Biochemist: The target is the ethyl tert-butyl ether degradation protein EthD, from Pseudomonadota.

Target sequence: MGTPVILASAYYPYSAGARFDFDYYRQQHLTMVHRLLSPYGLLRSEVVRGLPSPDGNSPRYLAVGLLHFADPQRLADGLAAHGAEILADVSNYTDLSPDIQFAEVLP

Starting minibinder: MLTEQSEIYLLIAAALLDAFAAAVRGLPLPAVRQFYKQFRRLLRQLDNYARRNPDFARRIREYQERFRENEREFREVIRRKRRR

Computed backbone of the complex, before any changes:
Amino acid sequence: MGTPVILASAYYPYSAGARFDFDYYRQQHLTMVHRLLSPYGLLRSEVVRGLPSPDGNSPRYLAVGLLHFADPQRLADGLAAHGAEILADVSNYTDLSPDIQFAEVLP
Amino acid sequence: MLTEQSEIYLLIAAALLDAFAAAVRGLPLPAVRQFYKQFRRLLRQLDNYARRNPDFARRIREYQERFRENEREFREVIRRKRRR
């Protein structure tokens, strides 16, 4: 009960003209991620599209992918088992390379 | 910083470094270079944390050969893709 929920974030930096296929991400990539990582404690996922800043400039990130995991050990086990396959799928929906961050979700 | 959290951080980081090294064989060179930047960034973050945390520094030494092997893999993939 005391282990923290871990948020794995993939930040896709904005680049003018960069391809990011949100339909593939939502329909294919996340489907694969849930199939492979639900046994490893994946609780939910989201993708968000960056909005322009209030002054009309491009967002810092074109997209952010978000994965919630029940605990850090299961996340690590899932990455060991399936991380390479998941990362290799990135080129199927974008030419961008995500910046990845792990965080503890606070209560 | 709890010691337990530091162990978990190392475990996740090591698994991610392995995943980066394994994933890039099938990727085009620009993607490989971007993942290498992230790989190197994570290694620097681990080193920085180790400098502030002696227990972590001791633990990370147990992973050093694994990290070196992963970096060799990355560098070989980049070399091969430059030649096409």
């Amino acid at each position: 009960m005391g282990t923290p929920v871990i948020l794995a974030s993939a930040y896709y930096p904005y680049s003018a003209g960069a391809r990011f296929d949100f339909d593939y991400y939502r329909q294919q990539h996340l489907t694969m991620v849930h199939r492979l990582l639900s046994p490893y404690g994946l609780l939910r996922s989201e993708v968000v599209r960056g909005l322009p800043s209030p002054d009309g400039n491009s967002p810092r990130y074109l997209a952010v992918g978000l994965l919630h995991f029940a605990d850090p050990q299961r996340l690590a086990d899932g990455l060991a088992a399936h991380g390479a396959e998941i990362l290799a799928d990135v080129s199927n929906y974008t030419d961008l390379s995500p910046d990845i961050q792990f965080a503890e979700v606070l209560p | 910083m709890l010691t337990e959290q530091s162990e978990i951080y190392l475990l996740i980081a090591a698994a991610l470094l392995d995943a980066f090294a394994a994933a890039v064989r099938g990727l085009p060179l620009p993607a490989v270079r971007q993942f290498y930047k992230q790989f190197r960034r994570l290694l620097r973050q681990l080193d920085n944390y180790a400098r502030r945390n002696p227990d972590f520094a001791r633990r990370i030494r147990e992973y050093q050969e694994r990290f070196r092997e992963n970096e060799r893999e990355f560098r070989e993939v980049i070399r091969r893709k430059r030649r096409r």

Structural biologist: Every structure and binding change here comes from a model's prediction rather than a measurement.

Biochemist: The first round makes Leu11Val, Ala15Leu and Ala23Gly in the binder's first helix. Leu11 touches the target's Gln73 and Ala76, Ala15 its Ala76 and Leu79, and Ala23 its Ala84. Do they help or harm predicted binding?

Structural biologist: They harm it badly, leaving no reliable placement for the binder. Leucine may crowd a tight spot, while valine and glycine favor helices less, but their effects are entangled.

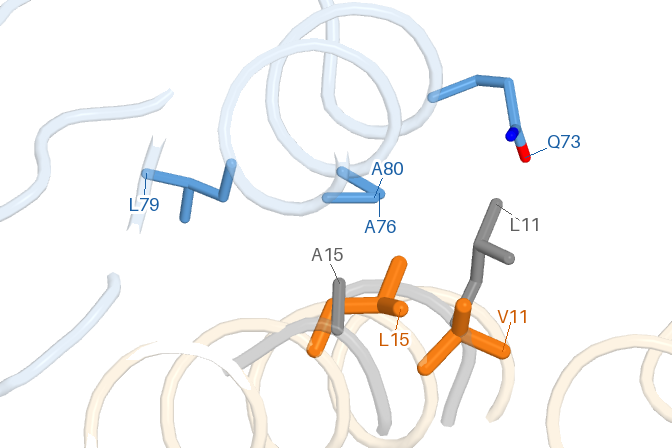
Ala15Leu and Leu11Val near target Gln73, Ala76 and Leu79, with old side chains gray, new ones orange and target residues blue. Here and below, any dashes link polar atoms that lie close in one sampled model; the text follows the consensus of the predictions, so the two can differ.

Biochemist: Ile8 rests on the target's Pro72, and the binder's loop residue Leu27 on target Ala88. What do Ile8Val and Leu27Trp do to predicted affinity?

Structural biologist: They lower it sharply, and the docking becomes uncertain. The bulky tryptophan may not fit, though it isn't tested alone.

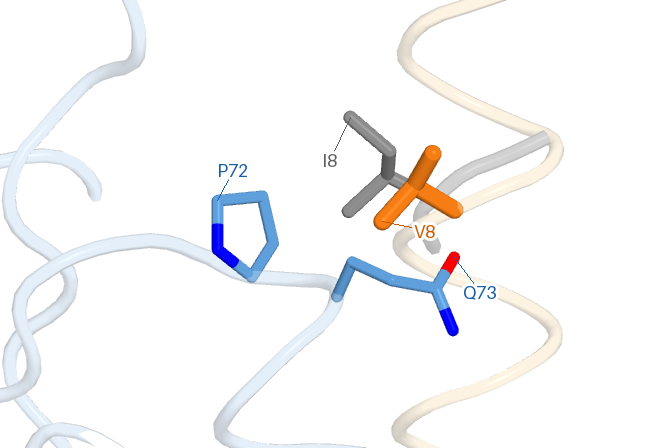
Ile8Val beside target Pro72 and Gln73.

Biochemist: Gln38, in the second helix, only grazes target residues Ser97 through Ile100. Asp55, in the third, has no lasting contact. Will Gln38Met with Asp55Ala let the binder engage more strongly?

Structural biologist: Yes, more strongly, the model says, so this becomes the parent sequence. Met38 settles against the target's Ser97 and Pro98, while Ala55 stays clear. A flexible, nonpolar chain plausibly suits proline's ring better than an amide does, although either substitution could contribute.

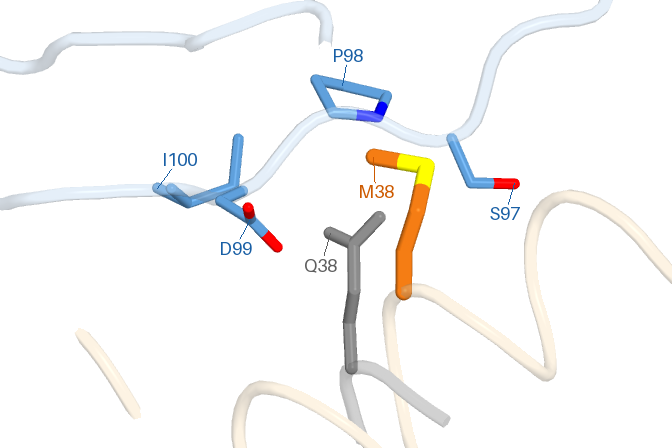
Gln38Met beside target Ser97, Pro98, Asp99 and Ile100.

Biochemist: Ala19 lies against the target's Gly83, and Gln45 brushes its Ile100. Should the Ala19Met, Gln45Val variant bind less or more avidly than the parent sequence?

Structural biologist: Far less avidly in the prediction, with no dependable binding arrangement. Glycine lets a neighboring helix come very close, so methionine may lack room. Valine could also be responsible.

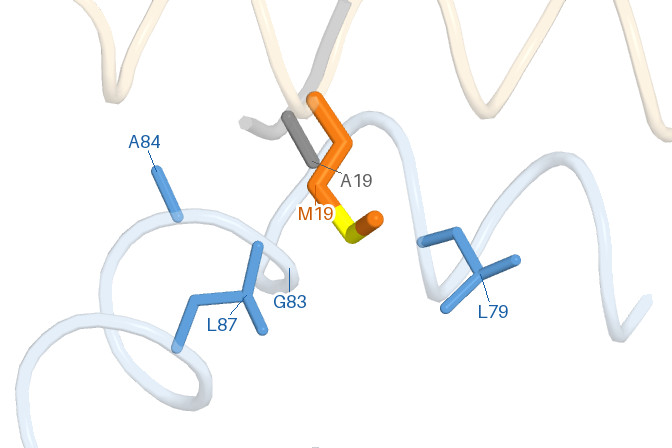
Ala19Met near target Leu79, Gly83 and Leu87.

Biochemist: Now Ala19Met, again opposite target Gly83, joins Phe20Asn and Phe35Leu. Both phenylalanines touch the target's Leu87, and Phe35 also reaches its Val90. Is the computed effect enhancing, neutral or detrimental?

Structural biologist: Severely detrimental; the model can't settle on a complex. Crowding at position 19, or a polar asparagine facing leucine, could explain it, but no single substitution can be blamed.

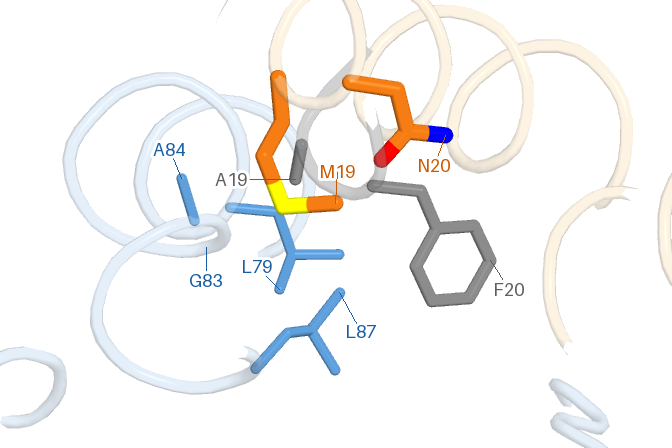
Ala19Met and Phe20Asn near target Gly83, Ala84 and Leu87.

Biochemist: Take Ala15Leu alone, where alanine meets the target's Ala76 and Leu79. Is that a weaker or stronger predicted partner?

Structural biologist: Much weaker, it appears. Leu15 keeps those neighbors and adds target Ala80, and binder Ala23 reaches target Ala88. But Leu11 loses the target's Pro72 and Gln73, and Ile12 loses its Ile6. The larger side chain seems to wedge the helix out of position, which may also account for the first round.

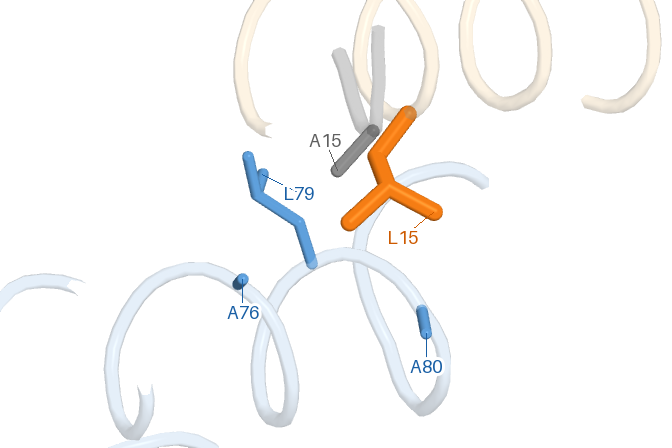
Ala15Leu against target Ala76, Leu79 and Ala80.

Biochemist: Ile12 nestles among the target's Ile6, Pro72, Leu75 and Phe102, and Phe20 leans on its Leu87. Tell me plainly, do Ile12Leu and Phe20Leu help or harm the modelled binding?

Structural biologist: They help, and both carry forward. Leu12 trades target Ile6 for Ala76 and keeps the rest, while Leu20 still meets Leu87. Leucine preserves the oily character and favors helices, so shape or helix stability may be improving. I can't divide the credit.

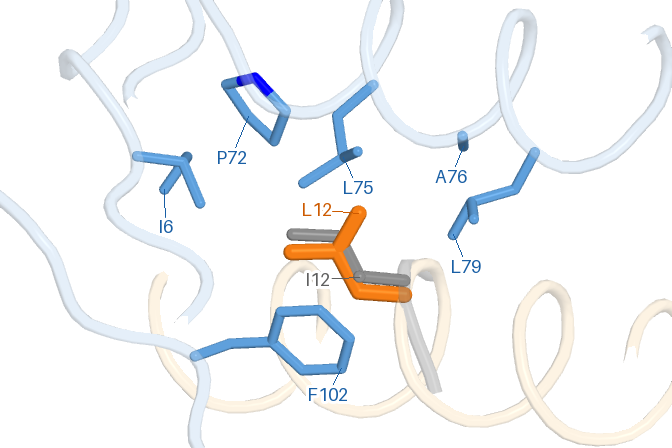
Ile12Leu among target Ile6, Pro72, Leu75, Ala76 and Phe102.

Biochemist: Ile8 touches target Pro72; Phe35 now touches target Leu87, Ala88 and Val90; Met38 covers target Ser97, Pro98 and Ile100. What do Ile8Val, Phe35Ile and Met38Val do to computed affinity?

Structural biologist: Nothing meaningful, so the parent sequence stays. Val8 holds Pro72, Ile35 gives up Val90, and Val38 keeps only Pro98. The first helix rearranges its contacts, with Tyr9 gaining the target's Phe102 and Leu16 shifting from Phe102 to Leu79 and Leu87, perhaps compensating. Tolerance of Val8 here casts more suspicion on the earlier Leu27Trp.

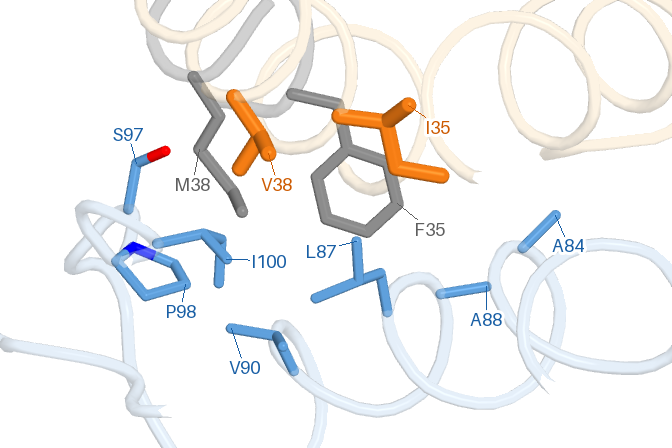
Met38Val and Phe35Ile near target Leu87, Val90, Ser97 and Pro98.

Biochemist: Lys37 lies along the target's Ser97, and Gln45 skims its Ile100. Will Lys37Arg and Gln45Arg give stronger predicted engagement?

Structural biologist: No, far weaker, and without a trustworthy placement. The old contacts don't explain such a drop, so I wouldn't infer a general objection to arginine.

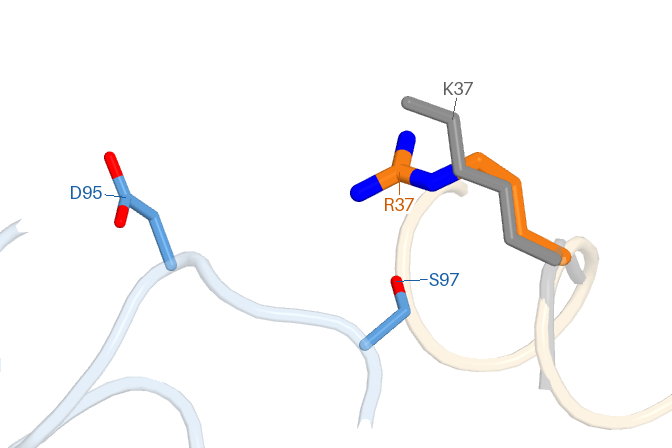
Lys37Arg, overlaid on the parent sequence's pose, near target Asp95 and Ser97.

Biochemist: Neither Ala14 nor Asn48 keeps contact with the target. With Ala14Val and Asn48Asp, is the binder expected to bind less or more avidly?

Structural biologist: About equally avidly, and neither is kept. The new side chains also stay off the target, which probably explains the indifference.

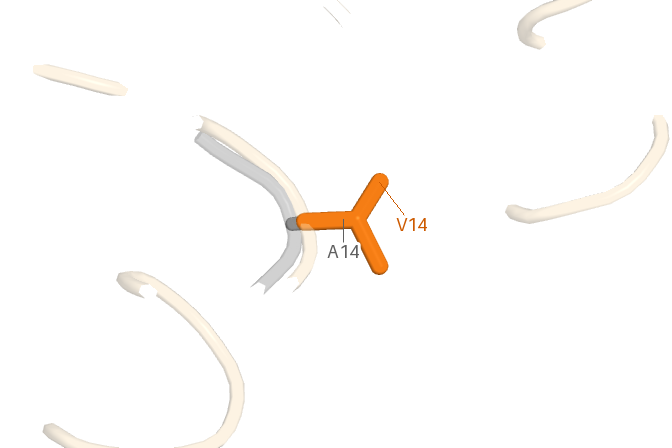
Ala14Val, with no target residue close enough to draw.

Biochemist: Leu12 sits among the target's Pro72, Leu75, Ala76 and Phe102, while Ala31 hardly reaches its Ser91. How would you classify the predicted effect of Leu12Lys with Ala31Arg?

Structural biologist: Strongly detrimental, with no convincing complex. Burying lysine's charge among nonpolar groups would cost it its surrounding water, though the long arginine could interfere too.

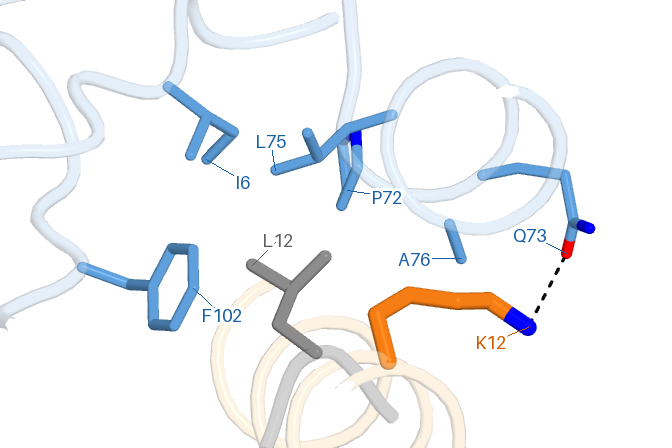
Leu12Lys among target Pro72, Leu75, Ala76 and Phe102.

Biochemist: Suppose Leu12Lys, in that same pocket, comes with Leu16Lys, where leucine contacts the target's Ile100 and Phe102. A weaker or stronger partner?

Structural biologist: Far weaker, by prediction, and again the binder's position is unresolved. Both substitutions bring charge to a hydrophobic surface, which suggests this helix face needs to stay nonpolar.

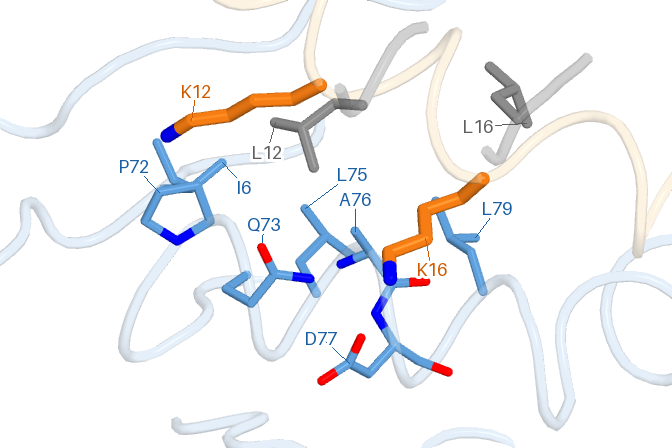
Leu12Lys and Leu16Lys, overlaid on the parent sequence's pose, near target Pro72, Leu75 and Leu79.

Biochemist: Glu7 in the first helix, and Glu62 and Asn70 in the third, make no stable target contact. Do Glu7Arg, Glu62Arg and Asn70His help or harm?

Structural biologist: They help predicted binding, giving a new parent sequence. None of the replacements engages the target. Meanwhile, binder Gln5 loses its hydrogen bond to target Glu104, and binder Arg41 its salt bridge to target Asp99. The contacts don't explain the gain; the more positive overall charge might matter.

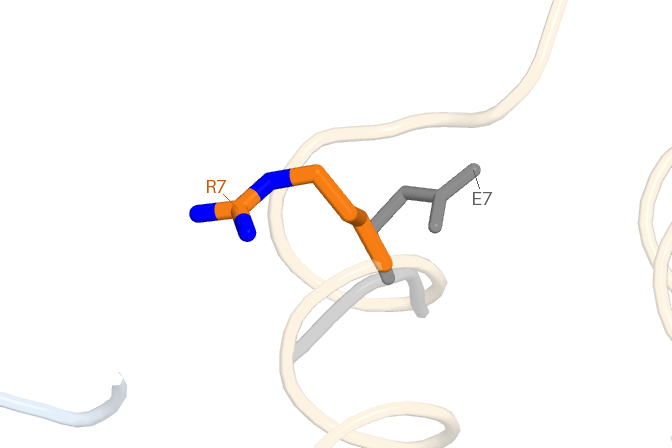
Glu7Arg, with no target residue within drawing range.

Biochemist: Phe35 now rests on the target's Leu87 and Ala88. What does Phe35Leu alone do to modelled affinity?

Structural biologist: It raises it, and joins the parent sequence. Leu35 keeps only Leu87, but binder Leu16 now reaches that residue too, and binder Gln34 gains target Ser91. Removing the ring seems to let the neighbors settle closer. Its presence in an earlier, much weaker combination evidently said little about its own merit.

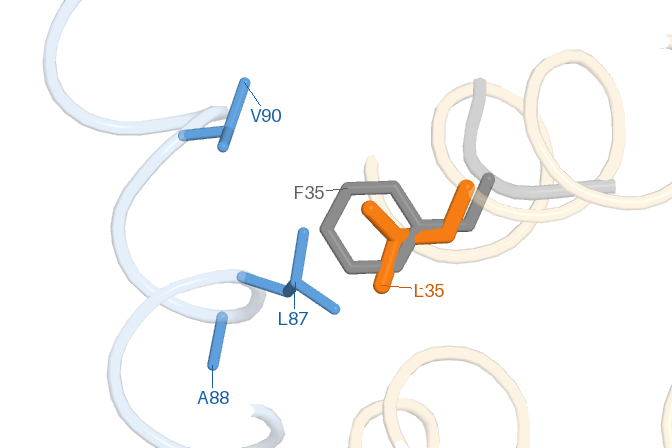
Phe35Leu near target Leu87, Ala88 and Val90.

Biochemist: Lys37 still meets target Ser97, and the third helix's Arg61 has no regular target partner. Will Lys37Arg with Arg61Ala strengthen engagement?

Structural biologist: No, it's predicted to be about as strong, so the parent sequence stands. Arg37 hydrogen-bonds to Ser97, and Ala61 stays away from the target. Exchanging packing for a hydrogen bond may be an even trade.

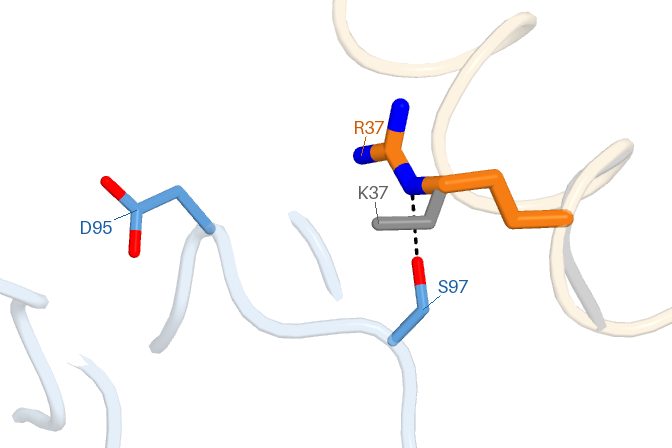
Lys37Arg near target Asp95 and Ser97.

Biochemist: And Lys37Arg by itself, replacing that contact with target Ser97: less or more avid?

Structural biologist: About equally avid in the model, and it isn't adopted. The same hydrogen bond forms, probably earning little because water could satisfy both groups anyway.

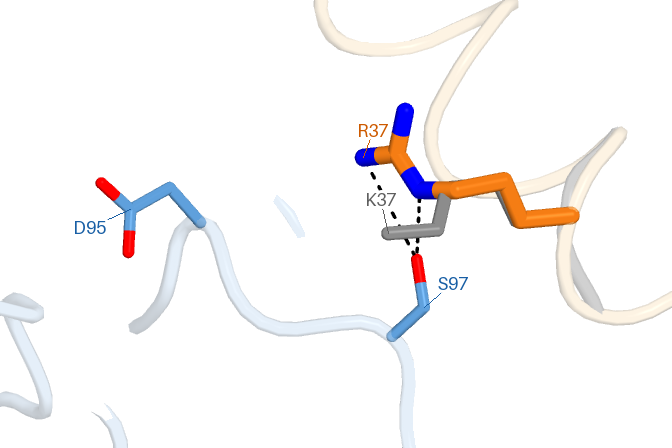
Lys37Arg alone, beside target Asp95 and Ser97.

Biochemist: Gln45 now hydrogen-bonds to the target's Asp99, with Lys37 on its Ser97. Are Lys37Arg and Gln45Arg enhancing, neutral or detrimental on this parent sequence?

Structural biologist: Neutral, as computed, so nothing changes hands. Arg37 bonds to Ser97 and Arg45 forms a salt bridge with Asp99, apparently no better than glutamine's hydrogen bond. This pair was very damaging earlier, so its predicted effect depends on the surrounding sequence.

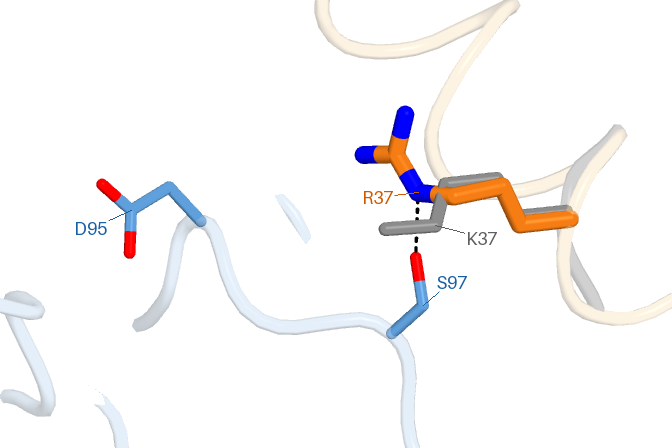
Lys37Arg, from the variant with Gln45Arg, near target Asp95 and Ser97.

Biochemist: Leu11 covers the target's Pro72, Gln73 and Ala76, Ala19 its Gly83, and Leu20 its Leu87. Do Leu11His, Ala19Asp and Leu20Tyr make a weaker or stronger partner?

Structural biologist: Weaker, the prediction suggests, so they're dropped. His11 hydrogen-bonds to Gln73 and keeps Ala76 but loses Pro72. Asp19 presses on target Leu79 and Gly83, and Tyr20 retains Leu87. However, binder Leu16 and Leu35 both lose Leu87, and binder Ala15 loses Ala76. Added bulk and polarity probably disturb the close nonpolar fit.

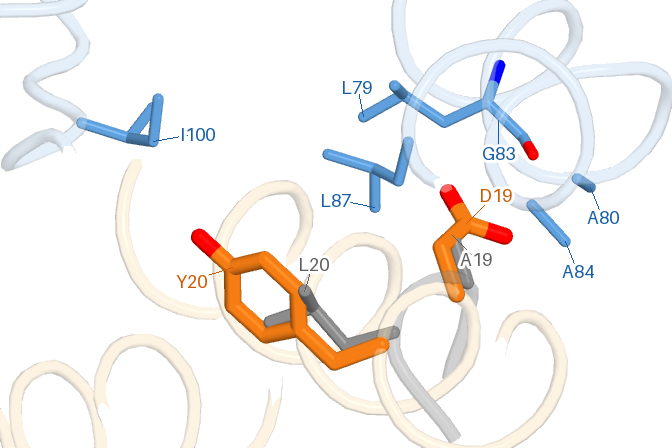
Ala19Asp and Leu20Tyr near target Leu79, Gly83 and Leu87.

Biochemist: Leu12 occupies its pocket of target Pro72, Leu75, Ala76 and Phe102. Ala13 just brushes the target's Phe102, and Ala22 its Ala84. Do Leu12Tyr, Ala13Leu and Ala22Met help or harm predicted binding?

Structural biologist: They harm it. Tyr12 keeps the same neighbors, Leu13 makes no lasting contact, and Met22 only grazes Ala84. Binder Leu11 loses Pro72 and Gln73, and Ala15 loses Ala76. New contacts from binder Leu16, Ala23 and Arg41 to target Leu79, Ala88 and Asp99, respectively, don't make up for that. Tyrosine may lever the helix outward, though it isn't isolated.

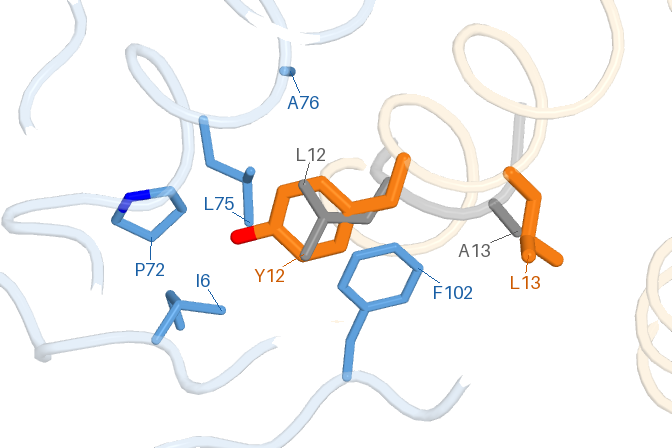
Leu12Tyr and Ala13Leu near target Pro72, Leu75, Ala76 and Phe102.

Biochemist: Which design comes out best overall?

Structural biologist: The one carrying Glu7Arg, Ile12Leu, Phe20Leu, Phe35Leu, Gln38Met, Asp55Ala, Glu62Arg and Asn70His. Its predicted binding is far better than the starting design's, and its interface is confidently modelled.

Final sequence: MLTEQSRIYLLLAAALLDALAAAVRGLPLPAVRQLYKMFRRLLRQLDNYARRNPAFARRIRRYQERFREHEREFREVIRRKRRR

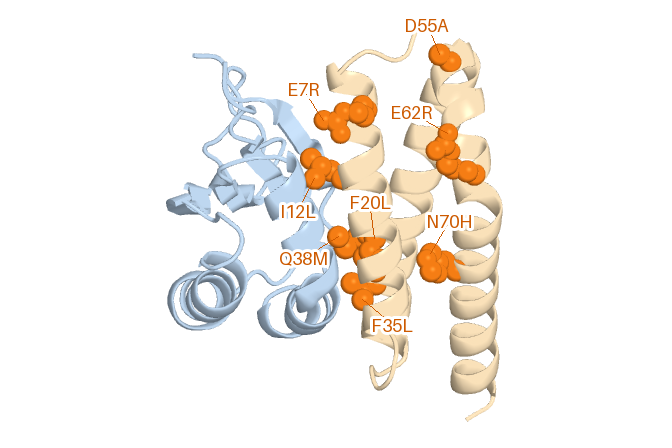
The final complex, with the target pale blue, the binder pale orange and side chains that differ from the start as orange spheres.

Biochemist: So what does this target want from a binder?

Structural biologist: The predictions favor a closely fitted, nonpolar first helix. Binder Ile8, Leu11 and Leu12 gather around target Pro72, with Leu12 and Leu16 reaching Phe102. Binder Leu16, Leu20 and Leu35 share target Leu87, and Leu27 covers Ala88. Medium aliphatic side chains suit these sites. Alanine is favored at binder positions 15, 19 and 23, facing target Ala76, Gly83 and Ala84, with the clearest evidence at 15.

On the binder's second helix, Met38 supplies nonpolar packing against target Pro98 and Ile100. Polar residues suit the surroundings: binder Gln34 and Arg41 hydrogen-bond to the target's loop backbone around Ser97, Lys37 rests on that serine, and Gln45 bonds to target Asp99.

The predictions argue against bulk at binder position 15 and, less certainly because those substitutions came in groups, against large residues at 19 and 27, tyrosine at 12 or 20, and charge or polarity within the nonpolar face. Arginine at 37 or 45 brings no predicted gain, even when it forms a new hydrogen bond or salt bridge.